# Editing a minibinder against a Verrucomicrobiota 3D domain-containing protein

The target is a 3D domain-containing protein from Verrucomicrobiota.

Target sequence: MPVYAFADRTRIIRTTAYTDSESDHIVYGNSNATGTPLRYTNRVRSAAADWSFYPVGTVFRISGLPFLYVVDDYGSALAGNATVDIYEPSKNLMNVWGSRQVEMTVVQWGSFNRSAEILSRRTSYGHCRQMLSNIIRQKPDAGRVAKL

Starting binder sequence: MTKKEAINRFYKVLAEAYLLFEDLGLPEEAFKPADELVEAIVKYKKTDDFEPALEKEKALKKAIKEVKEAHQ

Predicted complex (target, then binder):
Amino acid sequence: MPVYAFADRTRIIRTTAYTDSESDHIVYGNSNATGTPLRYTNRVRSAAADWSFYPVGTVFRISGLPFLYVVDDYGSALAGNATVDIYEPSKNLMNVWGSRQVEMTVVQWGSFNRSAEILSRRTSYGHCRQMLSNIIRQKPDAGRVAKL
Amino acid sequence: MTKKEAINRFYKVLAEAYLLFEDLGLPEEAFKPADELVEAIVKYKKTDDFEPALEKEKALKKAIKEVKEAHQ
Repeated sequence: MPVYAFADRTRIIRTTAYTDSESDHIVYGNSNATGTPLRYTNRVRSAAADWSFYPVGTVFRISGLPFLYVVDDYGSALAGNATVDIYEPSKNLMNVWGSRQVEMTVVQWGSFNRSAEILSRRTSYGHCRQMLSNIIRQKPDAGRVAKL
Repeated sequence: MTKKEAINRFYKVLAEAYLLFEDLGLPEEAFKPADELVEAIVKYKKTDDFEPALEKEKALKKAIKEVKEAHQ
């Protein structure tokens, strides 16, 4: 992948935050797009992205923060852009994060093949079709390995 | 290998451990080799002392292997 193979793997990105909670006082665990619980630990936290930019399983760091982040989610608002949406367990924490540019370092790229495989089962959703189409356009072999 | 490349290599091992150990619901004691690698990375960044980080990476790789074998 030409864009994702940068030697330093460090770049400035736009981030936003999202939550699965309607209340600052209650954290509701919801599943990410891979079917596992959203992560919010002192070690690893979930993030959502367009999987054609950051394929599922991509692990990154944000400068100044001690956590690893894993791309394990997506959303219709993210499809077609490179914004990364970090999971916050409450509306208050989501609002504290806000929208900001951060220095991101990719620790390990995820899998376009796995991303295409998952998205191929979800083509009834427009954003999933969009992400899948974009993956296949840049990675034609992912369409073949995405078969069930 | 550059310092940036070495640090990224250590974080790759951390990522593997964290995701595996959290997915399995392992107790805090299981994370000790990973937490020690984090401390060694911080020292490596400040002091260029590479060997302690390499030692902790080796210990963490061994811990990952043992966990995988126990939970196949």

However plausible they seem, all structures and binding effects described here are computed, not measured.

## p.Ala6Arg and p.Phe10Leu

The first mutant pairs p.Ala6Arg with p.Phe10Leu in helix 1 and is computed to be favorable. Neither position holds a lasting target contact before or after, but binder Leu14 now rests against target Leu68. The benefit may be indirect and cannot be assigned to either edit alone. Both enter the working design.

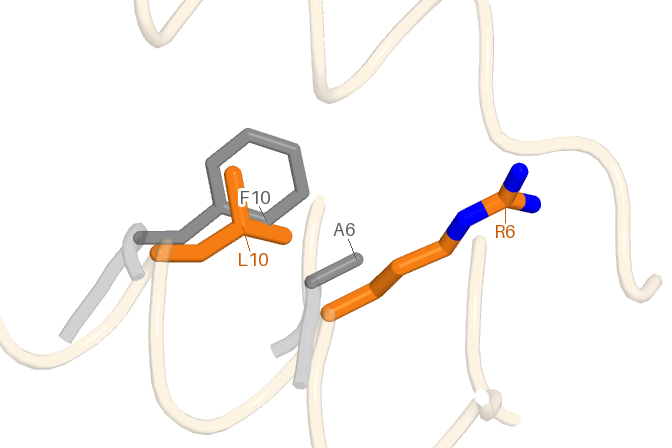
Binder edits p.Ala6Arg and p.Phe10Leu, with old side chains gray and new ones orange; target residues, otherwise blue, are too distant to appear. Each close-up shows one of several predicted models, with close polar atoms joined by dashes; the text goes by what most predictions agree on, which may be fewer bonds.

## p.Lys12Arg

In helix 1, p.Lys12Arg is computed to be strongly unfavorable. The lysine lies against target Val107, whereas the arginine meets target Leu65 in a shifted pose, and binder Leu19 loses target Val70. Since charge is conserved, the loss may reflect the displacement more than arginine itself. Lys12 stays.

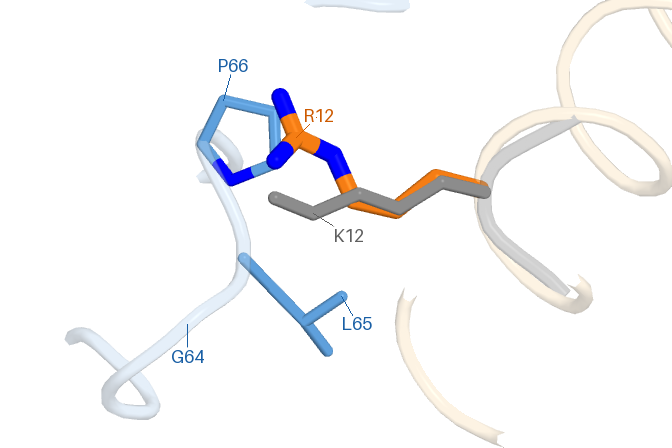
Edit p.Lys12Arg near target Gly64, Leu65 and Pro66, with the old binder overlaid on the new pose.

## p.Phe31Leu

The helix 2 edit p.Phe31Leu is computed to be highly unfavorable. Phenylalanine packs against target Arg43, while the leucine mutant cannot be placed reliably. A flat ring probably suits arginine's planar guanidinium group better than a branched side chain does. The edit is dropped.

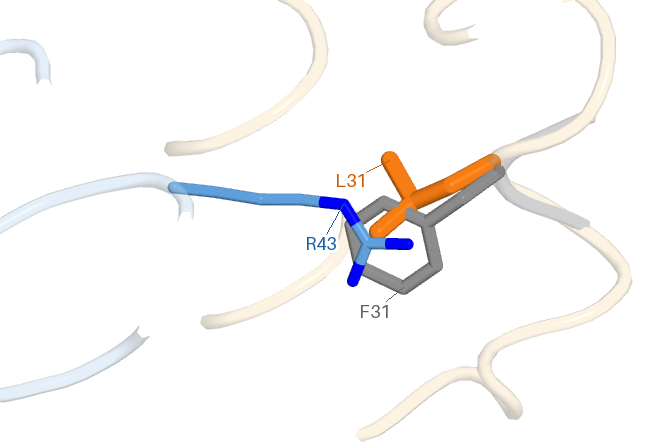
Edit p.Phe31Leu beside target Arg43, with the mutant overlaid on the earlier pose.

## p.Tyr11Lys

A strongly unfavorable effect is computed for p.Tyr11Lys in helix 1. Tyrosine hydrogen-bonds to target Arg61 and lies against both it and Val107; with lysine, no dependable binding arrangement emerges. Losing the ring and bringing positive charge toward an arginine could both contribute. Tyr11 remains.

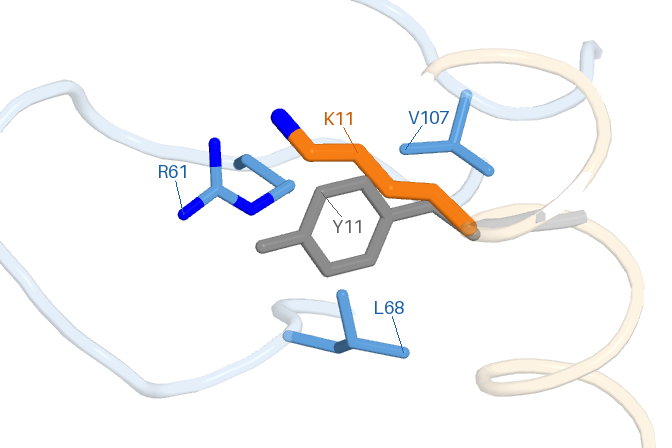
Edit p.Tyr11Lys, superimposed on the earlier pose, with target Arg61, Leu68 and Val107.

## p.Phe31Asn

Back in helix 2, p.Phe31Asn is computed to be very unfavorable. The ring's contact with target Arg43 disappears, asparagine finds no stable partner, and the binder sits differently. Neither this polar replacement nor the nonpolar leucine is tolerated, suggesting a need for an aromatic face. Phe31 is retained.

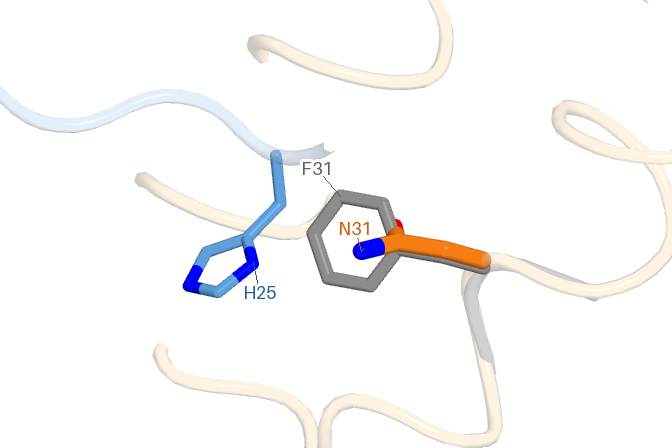
Edit p.Phe31Asn near target His25, with the old binder overlaid on the new pose.

## p.Arg9Phe

The helix 1 mutant p.Arg9Phe is computed to be strongly unfavorable and is set aside. Binder Arg9 has no persistent target contact, yet replacing it leaves the binder's placement uncertain. The contacts do not explain this result.

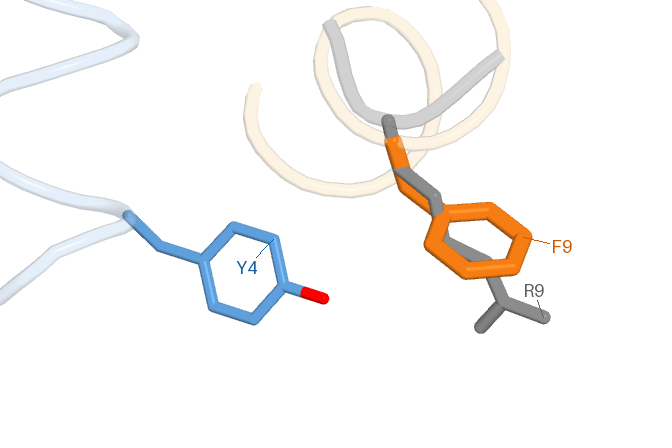
Edit p.Arg9Phe, superimposed on the earlier pose, near target Tyr4.

## p.Val38Tyr

A favorable effect is computed for p.Val38Tyr in helix 2. Valine makes no sustained contact, but the longer tyrosine reaches target Pro66. Meanwhile, binder Tyr11 gains packing with target Leu68 and loses its hydrogen bond to target Arg61. Aromatic rings often pair well with proline, although that contact need not be the cause of the gain. Tyr38 joins the working design.

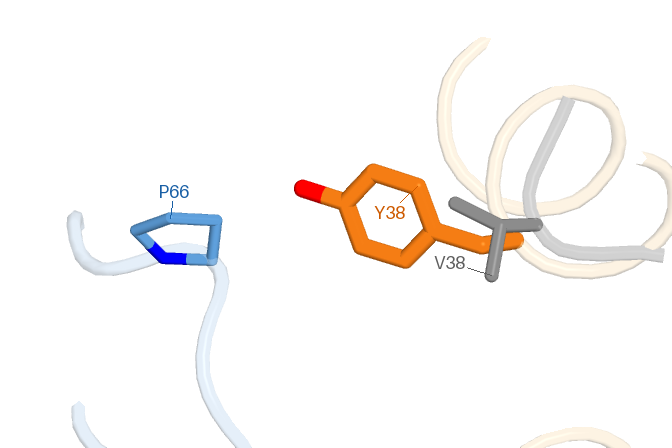
Edit p.Val38Tyr beside target Pro66.

## p.Leu14Val and p.Lys45Arg

Together, p.Leu14Val in helix 1 and p.Lys45Arg in helix 2 are computed to be roughly neutral. The shorter valine only grazes target Leu68, which binder Tyr11 also loses, and position 45 keeps a positive charge near target Arg61. New contacts may compensate: binder Asn8 packs against target Val107, and binder Tyr38 hydrogen-bonds to the target backbone at Pro66. Neither edit is kept.

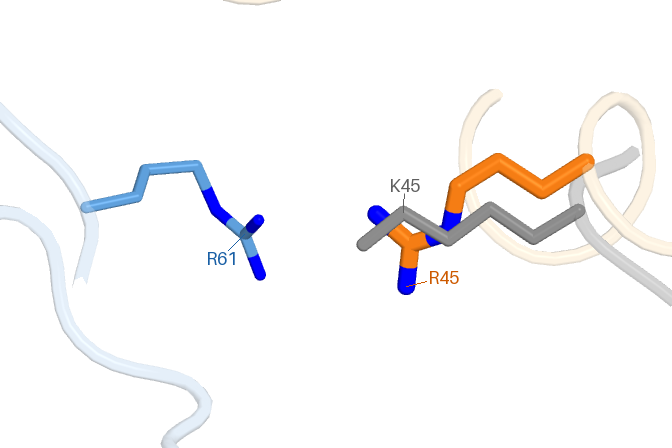
Edit p.Lys45Arg beside target Arg61.

## p.Asn8Trp and p.Ala15Arg

Combining p.Asn8Trp and p.Ala15Arg in helix 1 is computed to be highly unfavorable. In the working design, Asn8 hydrogen-bonds to the backbone of target Val107, and Ala15 sits against target Val59. The mutant docks differently, with tryptophan on target Leu65, Trp97 and Arg100, and arginine on target Phe67 and Leu93. Either bulky replacement might spoil the original fit, and both are discarded.

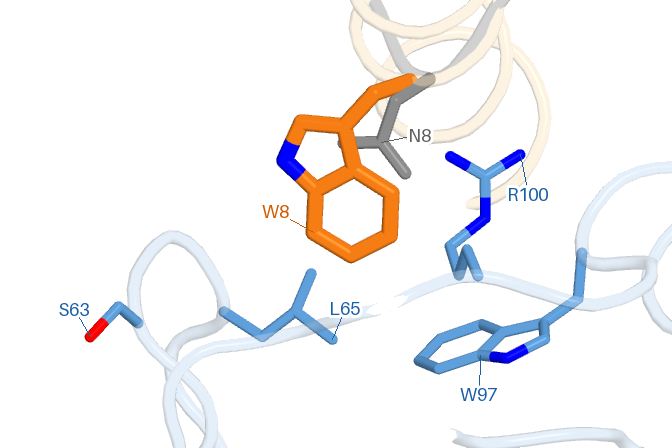
Edit p.Asn8Trp among target Ser63, Leu65, Trp97 and Arg100, with the old binder overlaid on the new pose.

## p.Leu19Tyr and p.Tyr38Ile

The mutant carrying p.Leu19Tyr in helix 1 and p.Tyr38Ile in helix 2 is computed to be strongly unfavorable. As the binder shifts, position 19 leaves target Arg39, Val44 and Val70 for Asn42, Pro66 and Phe67, while position 38 leaves target Pro66 for Asn92 and Leu93. Binder Lys12 and Glu22 lose target Val107 and Thr41, respectively. Tyrosine may be too large for leucine's site, but the two effects cannot be separated. The working design stands.

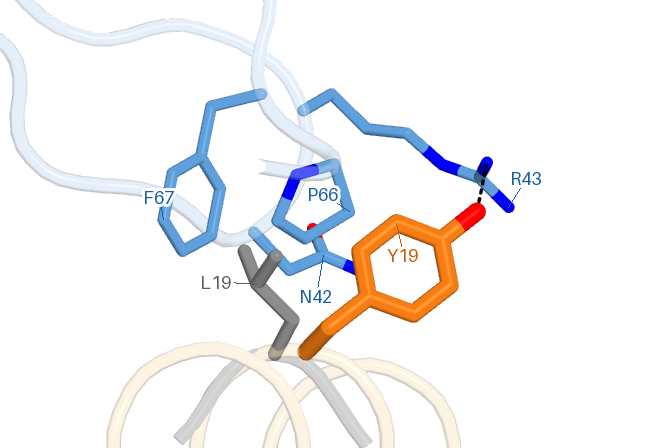
Edit p.Leu19Tyr near target Asn42, Arg43, Pro66 and Phe67, with the old binder overlaid on the new pose.

## p.Lys12Arg and p.Glu66Lys

Little change is computed when p.Lys12Arg in helix 1 accompanies p.Glu66Lys in helix 3. Arg12 keeps target Val107 and adds Gln108, although it approaches the like charge of target Arg9. Binder position 66 has no lasting contact in either form. Arginine at 12 is thus tolerated here, perhaps owing to Lys66 or the Tyr38 acquired since its earlier test. Neither edit is adopted.

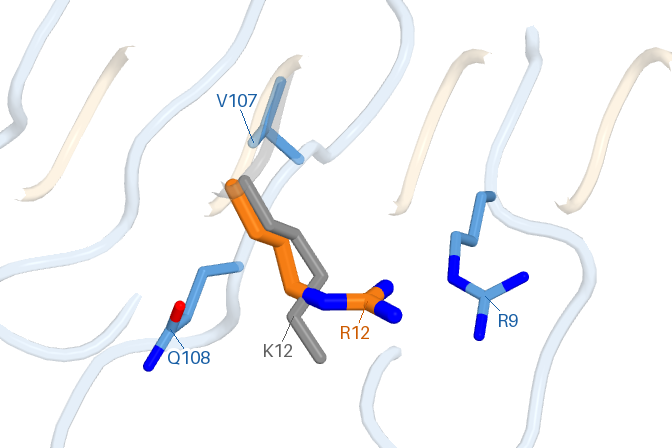
Edit p.Lys12Arg with target Arg9, Val107 and Gln108.

## p.Ala15Arg and p.Asp35Glu

Pairing p.Ala15Arg in helix 1 with p.Asp35Glu in helix 2 is computed to be very unfavorable. Alanine touches target Val59 and aspartate forms a salt bridge with target Arg43, but the mutant has no trustworthy pose and is dropped. Both mutants containing Arg15 fare poorly, suggesting that this site needs a small residue, though neither isolates the edit.

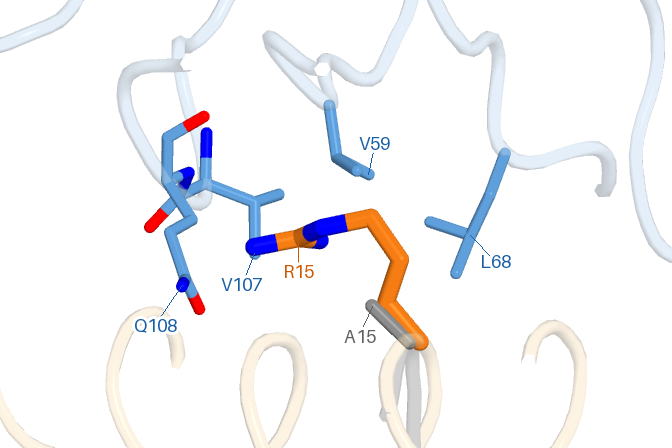
Edit p.Ala15Arg, superimposed on the earlier pose, with target Val59, Leu68, Val107 and Gln108.

## p.Tyr18Phe

The helix 1 edit p.Tyr18Phe is computed to be essentially neutral. Either ring lies against target Arg43, Val44 and Leu68, so the hydroxyl appears dispensable. Binder Tyr11 trades its packing with target Leu68 for a hydrogen bond to target Arg61. The working design keeps Tyr18.

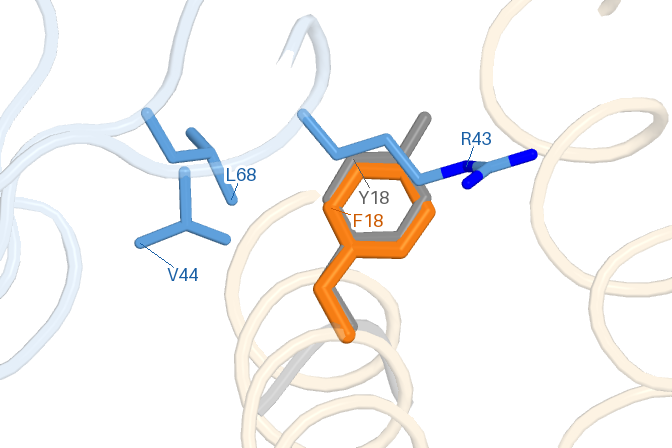
Edit p.Tyr18Phe with target Arg43, Val44 and Leu68.

## p.Phe31Tyr

For p.Phe31Tyr in helix 2, the computed effect is about neutral. Tyrosine preserves the packing against target Arg43, and binder Tyr11 again exchanges target Leu68 for the Arg61 hydrogen bond. Set beside leucine and asparagine, this supports an aromatic requirement at position 31. The edit is not carried forward.

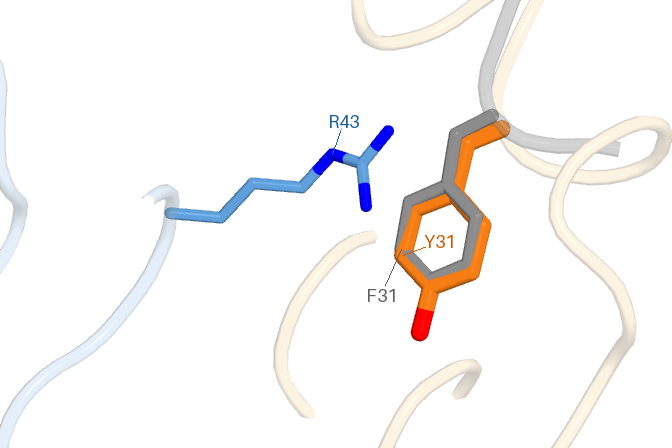
Edit p.Phe31Tyr beside target Arg43.

## p.Glu22Asp and p.Asp35Asn

Jointly, p.Glu22Asp in helix 1 and p.Asp35Asn in helix 2 are computed to be strongly unfavorable. Glu22 forms a salt bridge with target Arg39, hydrogen-bonds to target Thr41, and packs against Thr41 and Val44; the shorter aspartate scarcely reaches Arg39 and Thr41. At position 35, a neutral amide's hydrogen bond replaces the salt bridge to target Arg43. Weakened charge pairing at either site or both is the likely cause, and the original acids stay.

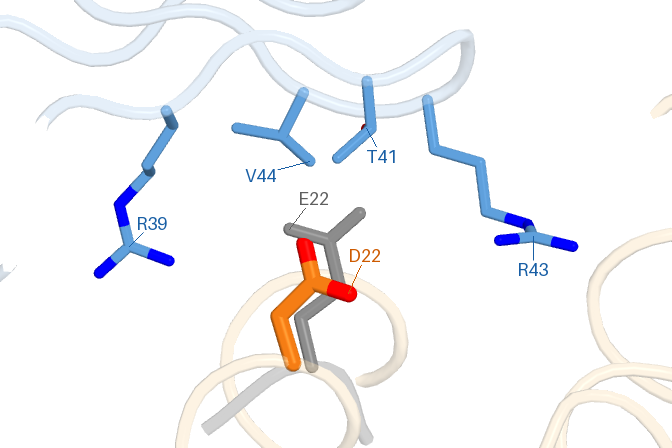
Edit p.Glu22Asp with target Arg39, Thr41, Arg43 and Val44.

## p.Leu14Phe

A highly unfavorable result is computed for p.Leu14Phe in helix 1. Leucine nestles against target Leu68, whereas phenylalanine merely brushes target Arg61, Leu68 and Val107 in a shifted pose. Binder Asn8 and Tyr11 turn to target Arg9, the former losing its backbone bond to Val107 and the latter its packing with Arg61 and Leu68. Binder Tyr18 gains a hydrogen bond to target Arg43. The ring seems too bulky for this site, and Leu14 remains.

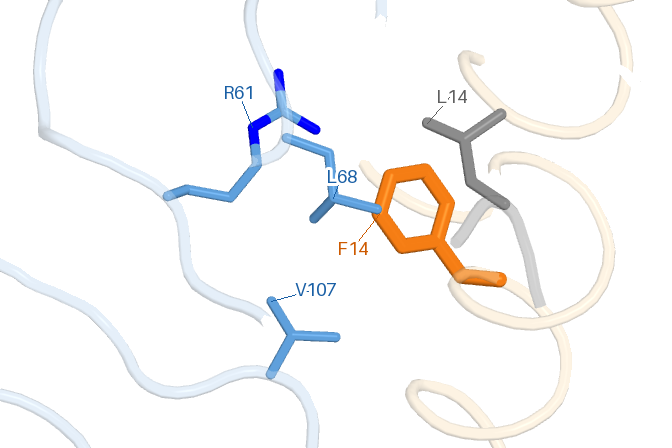
Edit p.Leu14Phe with target Arg61, Leu68 and Val107.

## p.Tyr38Pro

In helix 2, p.Tyr38Pro is computed to be approximately neutral. The contact with target Pro66 vanishes, binder Tyr11 and Tyr18 lose target Leu68, and Tyr11 regains its hydrogen bond to target Arg61. These contacts do not explain the tolerance, especially as proline usually strains helices, but they suggest that packing against Pro66 is optional. Tyr38 stays.

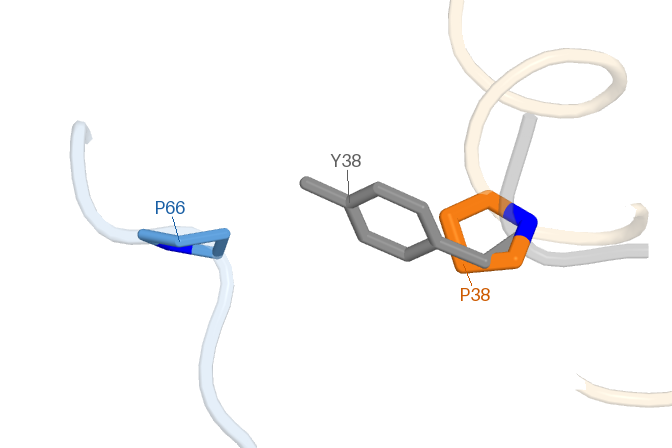
Edit p.Tyr38Pro near target Pro66.

## p.Tyr38Lys and p.Pro52Thr

No appreciable change is computed for p.Tyr38Lys in helix 2 with p.Pro52Thr in helix 3. Lysine replaces ring packing on target Pro66 with a possibly compensating hydrogen bond to its backbone, while binder position 52 still lacks a stable contact. Binder Tyr11 again swaps target Leu68 for the Arg61 hydrogen bond. Neither edit is retained.

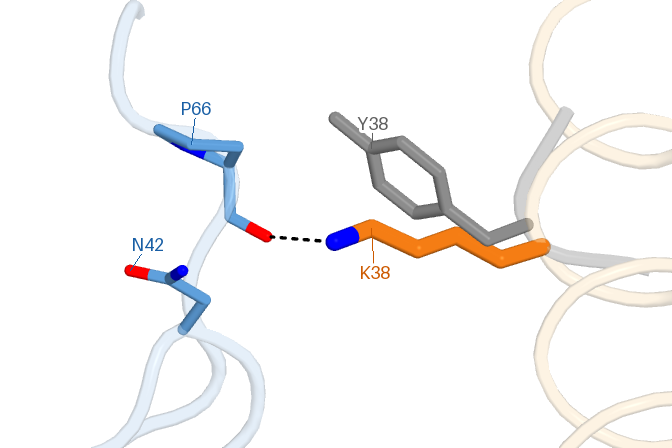
Edit p.Tyr38Lys with target Asn42 and Pro66.

## The resulting design

The best design overall carries p.Ala6Arg, p.Phe10Leu and p.Val38Tyr, and is computed to be far more favorable than the starting binder.

Final sequence: MTKKERINRLYKVLAEAYLLFEDLGLPEEAFKPADELYEAIVKYKKTDDFEPALEKEKALKKAIKEVKEAHQ

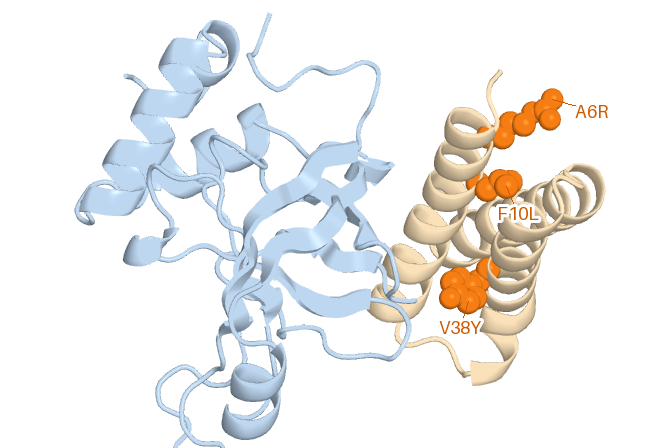
The final complex, with the target pale blue, the binder pale orange, and side chains that differ from the start as orange spheres.

## What the target wants from a binder

The predictions favor a helix 1 that fits closely against the target's nonpolar strand residues Val44, Val59, Leu68, Val70 and Val107. On the binder, this means tyrosine at 11, an aromatic ring at 18, a modest aliphatic side chain at 14 and, judging from paired edits, alanine at 15 and leucine at 19. Binder Asn8 and Lys12 add contacts with target Val107.

Around target Arg39 and Arg43, the predictions favor acids and rings. Binder Glu22 and Asp23 pair with Arg39, binder Glu28 and Asp35 pair with Arg43, and phenylalanine or tyrosine at 31 lies against Arg43. At binder position 38, tyrosine is favored over valine, although a ring is not essential.

The changes to avoid are added bulk at binder position 14, and probably at 8, 15 and 19, along with lysine at 11, loss of the ring at 31, and weakening the acids at 22 and 35 together. Positions without direct contacts also deserve care, since the predictions favor Arg6 with Leu10 in the binder and strongly disfavor replacing its Arg9 with phenylalanine.